Nanobody substitutions against a Poribacteria FlgD/Vpr Ig-like protein

The target is the FlgD/Vpr Ig-like domain-containing protein from a Poribacteria bacterium.

Target sequence: MDKIQALDSANLKPDSLTCQPRVFSPKGNAFSTHTTISFTLDQPANVSVKVYNVAGQLVEWMAQQQTFSSGKQAIRWNGRDSDGEVVATGLYIVTVTVGDQRQDKVVNVWNH

Starting nanobody, numbered sequentially along the chain: QVQLVESGGGLVQAGGSLRLSCAASGYTSSIETTGWYRQAPGKERELVAGILFRNDSTYYADSVKGRFTISRDNAKNTVYLQMNSLKPEDTAVYYCAALAELETPSVYWGQGTQVTVSS

Folding the sequences together gives this model.
Amino acid sequence: MDKIQALDSANLKPDSLTCQPRVFSPKGNAFSTHTTISFTLDQPANVSVKVYNVAGQLVEWMAQQQTFSSGKQAIRWNGRDSDGEVVATGLYIVTVTVGDQRQDKVVNVWNH
Amino acid sequence: QVQLVESGGGLVQAGGSLRLSCAASGYTSSIETTGWYRQAPGKERELVAGILFRNDSTYYADSVKGRFTISRDNAKNTVYLQMNSLKPEDTAVYYCAALAELETPSVYWGQGTQVTVSS
């Protein structure tokens, strides 16, 4: 009986969420055109990765309860919303959720 | 940690000018960008101007282009927003926000300063 136990709430390693670079330019100015969202899982898990603007509106849902392996994981955000349009210059909140664990990081999309 | 303190808000007649200041203290060497946001009653908070510390590139919202100028004084760890030709629709609480590399939390907000433009 190994698959039905309540999931370990420590699946998302504490303080492992990073976004590098924090400032990026989807239109290819002097910066990288994307940010790499990285996080570490102690066990395989279903992960949601979302991006919100500062008004709290969902901009993109990068992973929707997607299964990831244990270890360091990475997903790229190219600064585009769900319609494929480059988002406005400003701050965006990247949220990684595993079960009831959540970590947030802020990135800056800079189009000028 | 970084702390931000805004100043310079107030009441001004349409067509007038104000200069807002955002003074940063603490671990200010980690700041990558500073932006001025505003929020009018019943509206979403919006970015009006930003400055990138790496090369002093600036950003302006279309609604303020040609009227507002963002600048900084590195010696004072202060970012300014010069607001000229003010209009009643510029009435809002103005916040500065700094994105800091290698900090948690990675963004810091000031408490805000009220700008009221009378017609």

All structures and binding outcomes here are computed predictions, with no affinity measurements behind them.

Step 1. Is E101->Y, in the binder's CDR3, likely to strengthen binding? Prediction: No, it probably weakens it greatly. Binder E101 only grazes target R22, and with tyrosine there the nanobody cannot be placed reliably on the target. There are thus no new contacts to explain the loss. The starting design remains the running best.

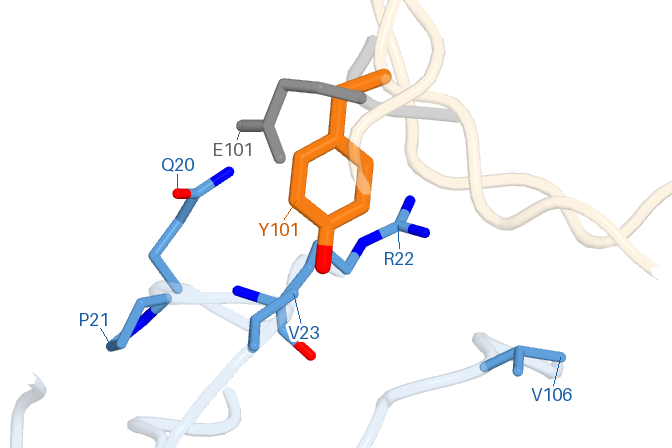
E101->Y laid onto the earlier pose near target R22, V23 and V106, with the old side chain gray, the new one orange and target residues blue. Here and below, any dashes link polar atoms that lie close in one sampled model; the text follows the consensus of the predictions, so the two can differ.

Step 2. Does Y59->H, in CDR2, make the modelled binder stick better to the target? Prediction: Yes, it improves binding greatly. Binder Y59 lies against target T89, W110 and H112. Histidine keeps T89 and W110, and the backbone of binder A100 gains a hydrogen bond to target R22. The smaller ring may let the nanobody settle more favorably. Y59->H is carried forward.

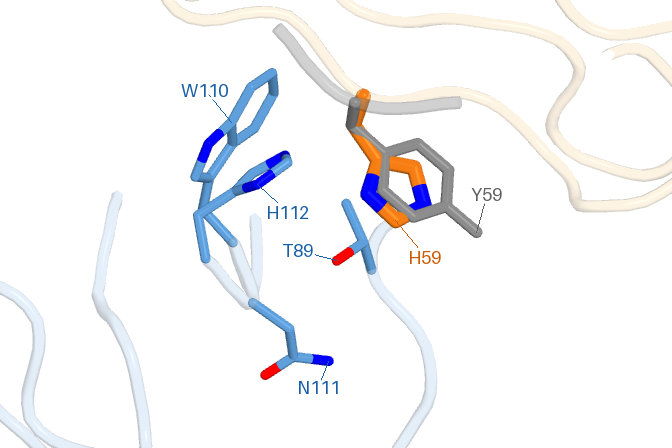
Y59->H beside target T89, W110, N111 and H112.

Step 3. Say whether S106->W, in CDR3, raises predicted binding. Prediction: It doesn't; it lowers it. Binder S106 hydrogen-bonds to the backbone of target V106. Tryptophan trades that bond for packing against target D104 and V106, while binder H59 gains a hydrogen bond to the backbone of target N111. A bulky ring may fit poorly so near the target's strand. The substitution is dropped.

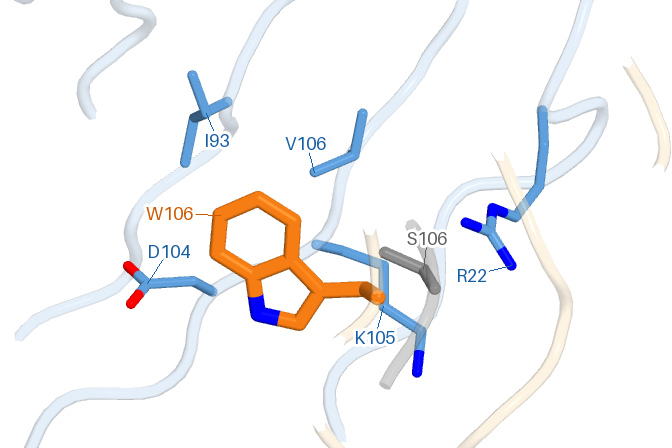
S106->W with target R22, I93, D104, K105 and V106.

Step 4. Is S106->G, at the same binder position, likely to strengthen binding? Prediction: Yes, likely. The serine's bond to target V106 gives way to one from the glycine backbone to target R22, and binder P105 now makes a backbone-to-backbone hydrogen bond with target V106. Having no side chain plausibly lets the loop lie closer along the strand. S106->G joins the running best.

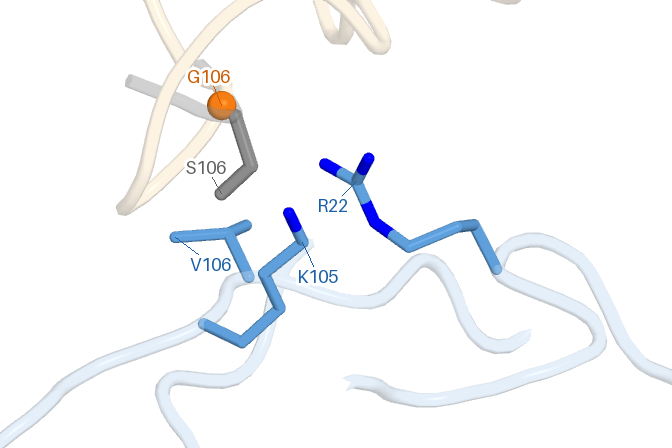
S106->G with target R22, K105 and V106.

Step 5. Does L52->R/E101->L, in CDR2 and CDR3, make the modelled binder hold the target better? Prediction: No, it makes binding much worse. Binder position 52 keeps target W110 but exchanges F31 for V23, and binder L101 rests on target R22, which the glutamate hardly reached. Binder T33 and V107 gain packing, but binder R54 loses target F31, and binder L99 loses target L91 and V106. This step alone cannot apportion the blame, and neither substitution is kept.

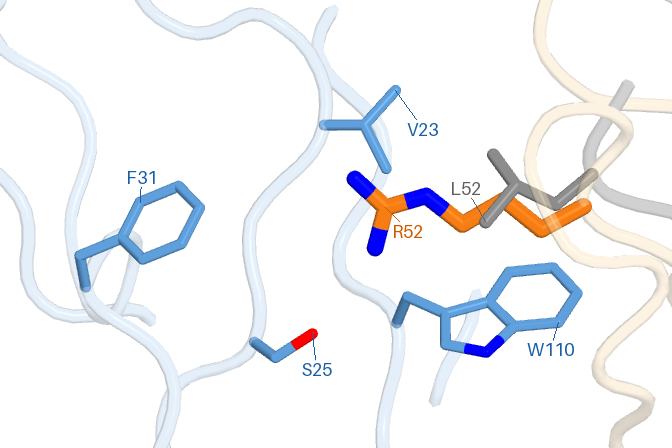
L52->R with target V23, S25, F31 and W110.

Step 6. Say whether E32->Y, in CDR1, raises predicted binding. Prediction: It doesn't; binding is flat. Binder E32 only brushes target R22 and V23, whereas tyrosine lies against R22. Aromatic rings often pair well with arginine, but this contact seems to bring no net gain. The running best keeps E32.

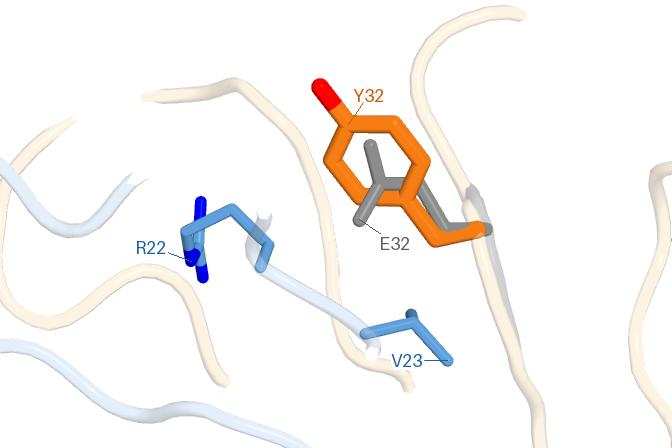
E32->Y beside target R22 and V23.

Step 7. Is T33->W/L52->T, in CDR1 and CDR2, likely to strengthen binding? Prediction: No, probably neutral. Binder T33 hydrogen-bonds to target N108, while tryptophan instead spreads over target L91, N108 and W110. Binder T52 touches target F31 and W110, as leucine did. Binder E32 also meets target R22, and binder S57 meets target W110. The added packing may simply offset the lost bond. The pair is set aside.

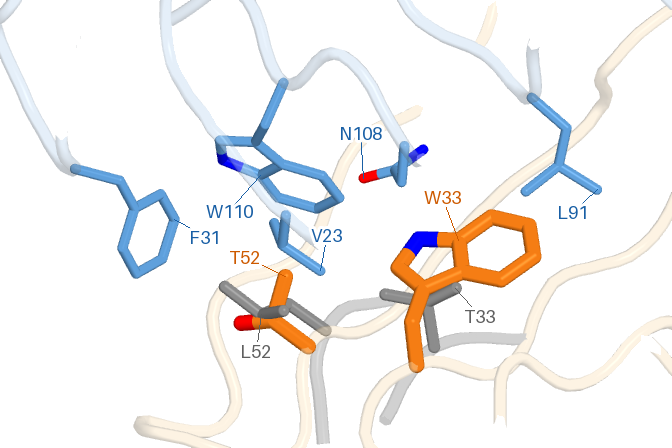
T33->W/L52->T among target V23, F31, L91, N108 and W110.

Step 8. Does S57->T/T104->G, in CDR2 and CDR3, make the modelled binder stick better? Prediction: Yes, it improves binding. Binder S57 scarcely reaches target W110, but threonine, with its extra methyl group, packs against it. Binder T104 only skims target D104 and K105, whereas the glycine backbone hydrogen-bonds to K105. The backbone of binder L102 bonds to that lysine too, and binder E32 gains a salt bridge with target R22. Either substitution could be responsible, and both are carried forward.

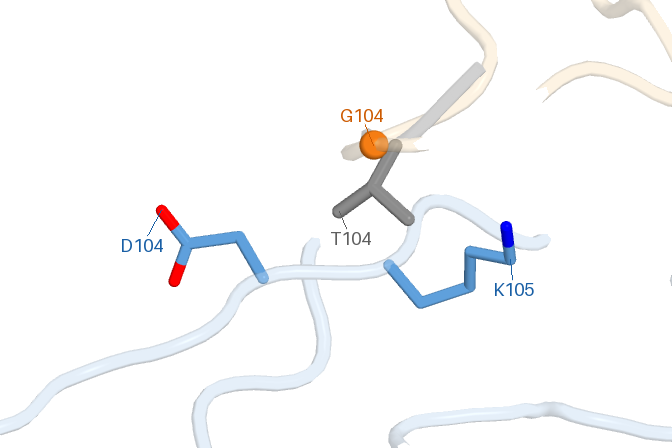
T104->G beside target D104 and K105.

Step 9. Say whether I51->H/V107->T, in CDR2 and CDR3, raises predicted binding. Prediction: It doesn't; it lowers it sharply. Binder position 51 still only grazes target W110, and position 107 still rests on target V106, although binder E32 loses its salt bridge with target R22. The local contacts explain little. Both substitutions make a hydrophobic side chain more polar, which might unsettle the loops. Neither is kept.

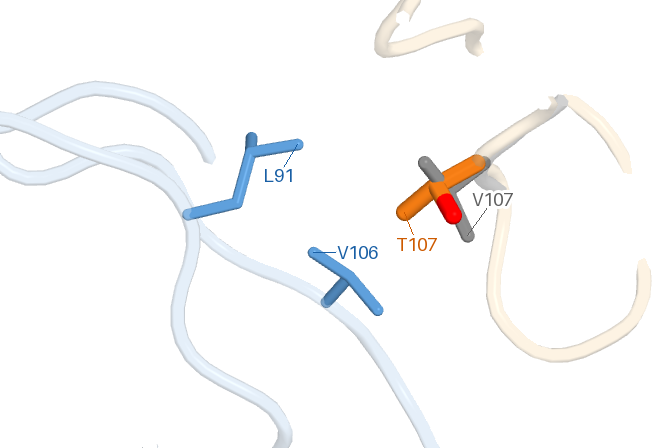
V107->T beside target L91 and V106.

Step 10. Is L52->D, in CDR2, likely to strengthen binding? Prediction: No, it probably weakens it. Binder L52 now covers target V23, F31 and W110, and aspartate retains only V23. Binder T33, T57 and H59 pick up contacts, but in the framework Y37 loses its hydrogen bond to target L91, E44 leaves target A55 and W109 leaves target V54. A short, charged side chain seems ill suited to this hydrophobic patch. L52 stays.

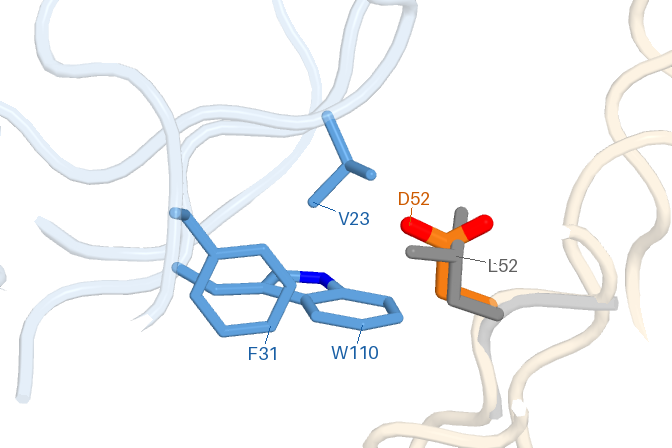
L52->D near target V23, F31 and W110, with the old binder laid onto the new pose.

Step 11. Does H59->Y, restoring the original CDR2 residue, make the modelled binder stick better? Prediction: No, it makes binding worse. Both rings sit against target T89 and W110, and binder E32 adds packing with target R22, so the contacts do not explain the loss. The result does agree with step 2, and H59 stays.

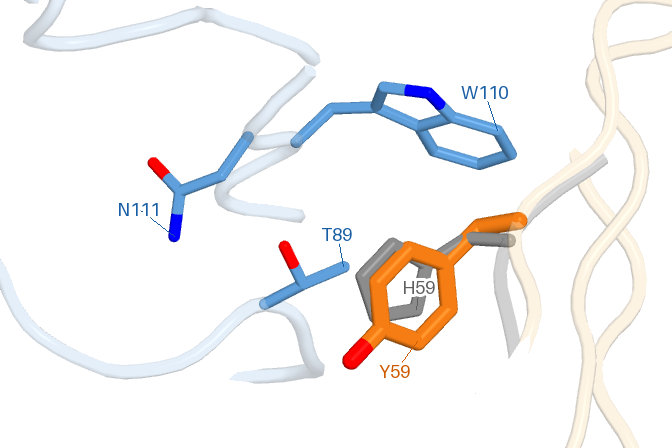
H59->Y beside target T89, W110 and N111.

Step 12. Say whether V107->L, in CDR3, raises predicted binding. Prediction: It doesn't; it lowers it. Binder V107 touches target V106, and leucine reaches target L91 as well. Binder E32 and L99 also gain packing. However, binder G106 loses its hydrogen bond to target R22, and binder W109 comes away from target V54 and L91. Leucine may win its contact by displacing its neighbors. It is dropped.

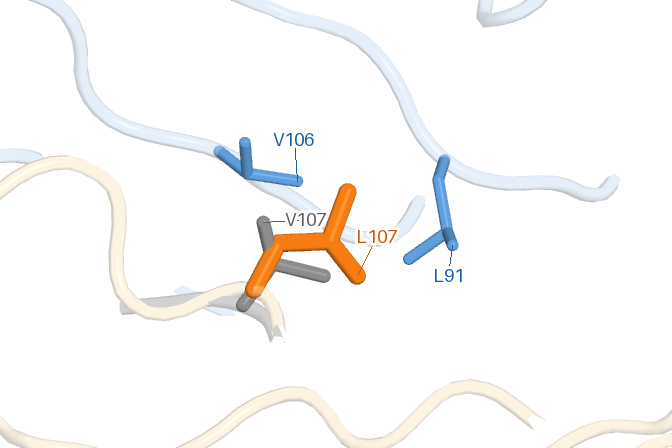
V107->L beside target L91 and V106.

Step 13. Is I51->A/P105->S, in CDR2 and CDR3, likely to strengthen binding? Prediction: No, it probably weakens it greatly. Binder I51 hardly meets target W110, while binder P105 lies against target D104 and pairs its backbone with target V106. The variant has no dependable pose. Losing proline's rigidity or isoleucine's internal packing could be the cause, but the two cannot be separated. The running best is unchanged.

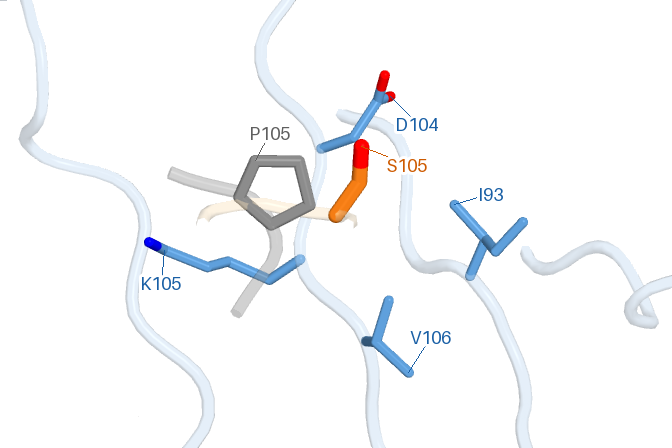
P105->S with target I93, D104, K105 and V106.

Step 14. Does G50->L/V107->M, in CDR2 and CDR3, give the modelled binder a better grip? Prediction: No, binding stays roughly where it was. Binder L50 packs against target W110, which glycine only brushed, and binder M107 extends beyond target V106 to L91 and I93. As in step 12, binder G106 loses its bond to target R22 and binder W109 loses target L91. Gains and losses may cancel, and the pair is not kept.

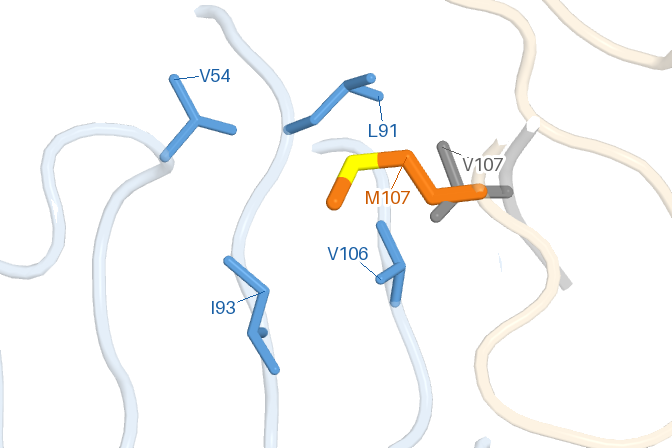
V107->M among target V54, L91, I93 and V106.

Step 15. Say whether L52->R alone, in CDR2, raises predicted binding. Prediction: It doesn't; binding is flat. Arginine gives up target F31 but keeps V23 and W110, perhaps because its long carbon stem can stand in for leucine as aspartate cannot. This points toward E101->L as the trouble in step 5, though the running best has changed since then. L52 stays.

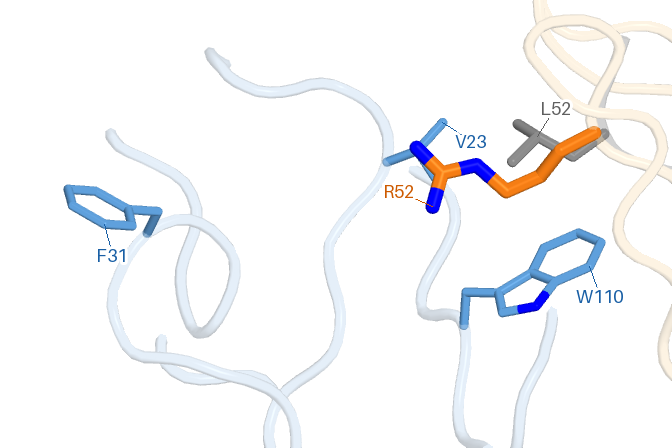
L52->R beside target V23, F31 and W110.

Step 16. Is T33->A, in CDR1, likely to strengthen binding? Prediction: No, it probably weakens it. Binder T33 hydrogen-bonds to target N108, which alanine barely reaches. Unlike the tryptophan of step 7, alanine offers no packing in exchange for the hydroxyl group, which may explain the loss. T33 stays.

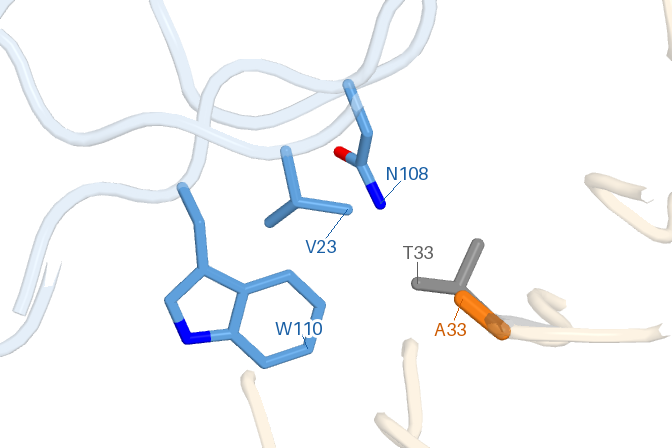
T33->A with target V23, N108 and W110.

Step 17. Does G104->V, in CDR3, make the modelled binder stick better? Prediction: No, it makes binding much worse. The backbone of binder G104 bonds to target K105, but valine finds no stable contact. Target R22 gains a salt bridge with binder E101 while losing its links to binder E32 and A100, and binder L52 leaves target V23. A branched side chain may force the loop into another shape. The substitution is dropped.

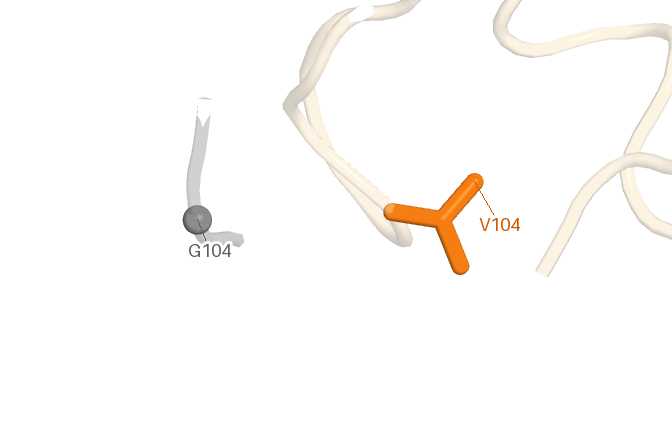
G104->V, with the old binder laid onto the new pose and no target residue near enough to draw.

Step 18. Say whether G104->N, in CDR3, raises predicted binding. Prediction: It doesn't; it lowers it sharply. Asparagine also loses the bond to target K105 and finds no lasting partner. Binder E32 and A100 again lose their bonds to target R22, and binder L52 leaves target V23, despite new packing by binder E32 and E101. Since polar and hydrophobic replacements fare alike, the loop probably needs glycine's small size or backbone freedom. G104 stays.

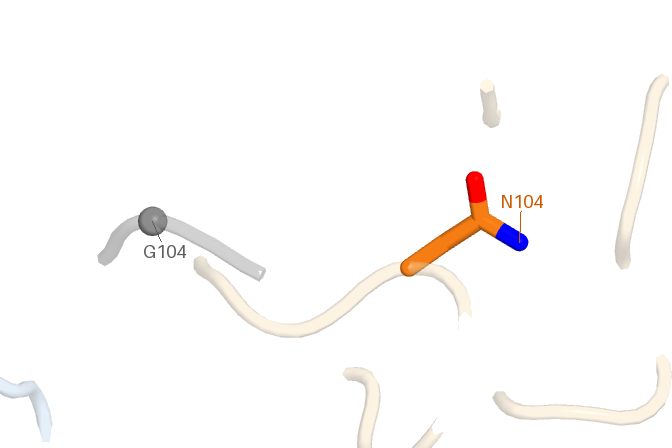
G104->N, with the old binder laid onto the new pose and no target residue near enough to draw.

The best design overall carries S57->T/Y59->H/T104->G/S106->G. It is predicted to bind far better than the starting nanobody, and its interface is modelled with confidence.

Final sequence: QVQLVESGGGLVQAGGSLRLSCAASGYTSSIETTGWYRQAPGKERELVAGILFRNDTTHYADSVKGRFTISRDNAKNTVYLQMNSLKPEDTAVYYCAALAELEGPGVYWGQGTQVTVSS

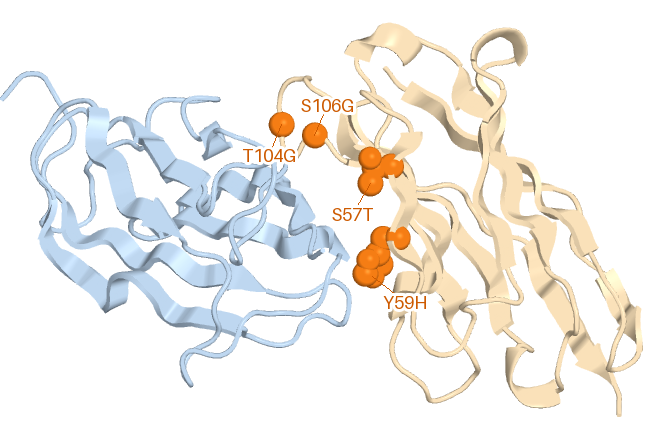
The final complex, with the target pale blue, the binder pale orange and the side chains that differ from the start as orange spheres.

Against this target, the predictions favor a CDR3 that binds largely through its backbone. Binder A100 and G106 hydrogen-bond to target R22, binder L102 and G104 to target K105, and binder P105 to target V106. Glycine is the preferred residue of those tried at binder positions 104 and 106, while hydrophobic L99 and V107 on either side cover target V106.

Around target W110, the predictions favor histidine over tyrosine at binder position 59 and a side chain with some nonpolar surface, such as leucine, at 52. Binder T57 fits here too, although its own contribution is not isolated. In CDR1, binder T33 supplies a hydrogen bond to target N108, and binder E32 pairs with target R22. The binder's framework residues Y37, E44, L47 and W109, none of them varied, complete the interface over target V54, A55, Q57, T89 and L91.

On the binder, the predictions disfavor alanine at 33, aspartate at 52, tyrosine at 101, valine or asparagine at 104, tryptophan at 106 and leucine at 107. They also suggest caution with I51 and P105, though that evidence comes only from paired substitutions. Extra packing is not expected to help when it costs the hydrogen bonds already in place.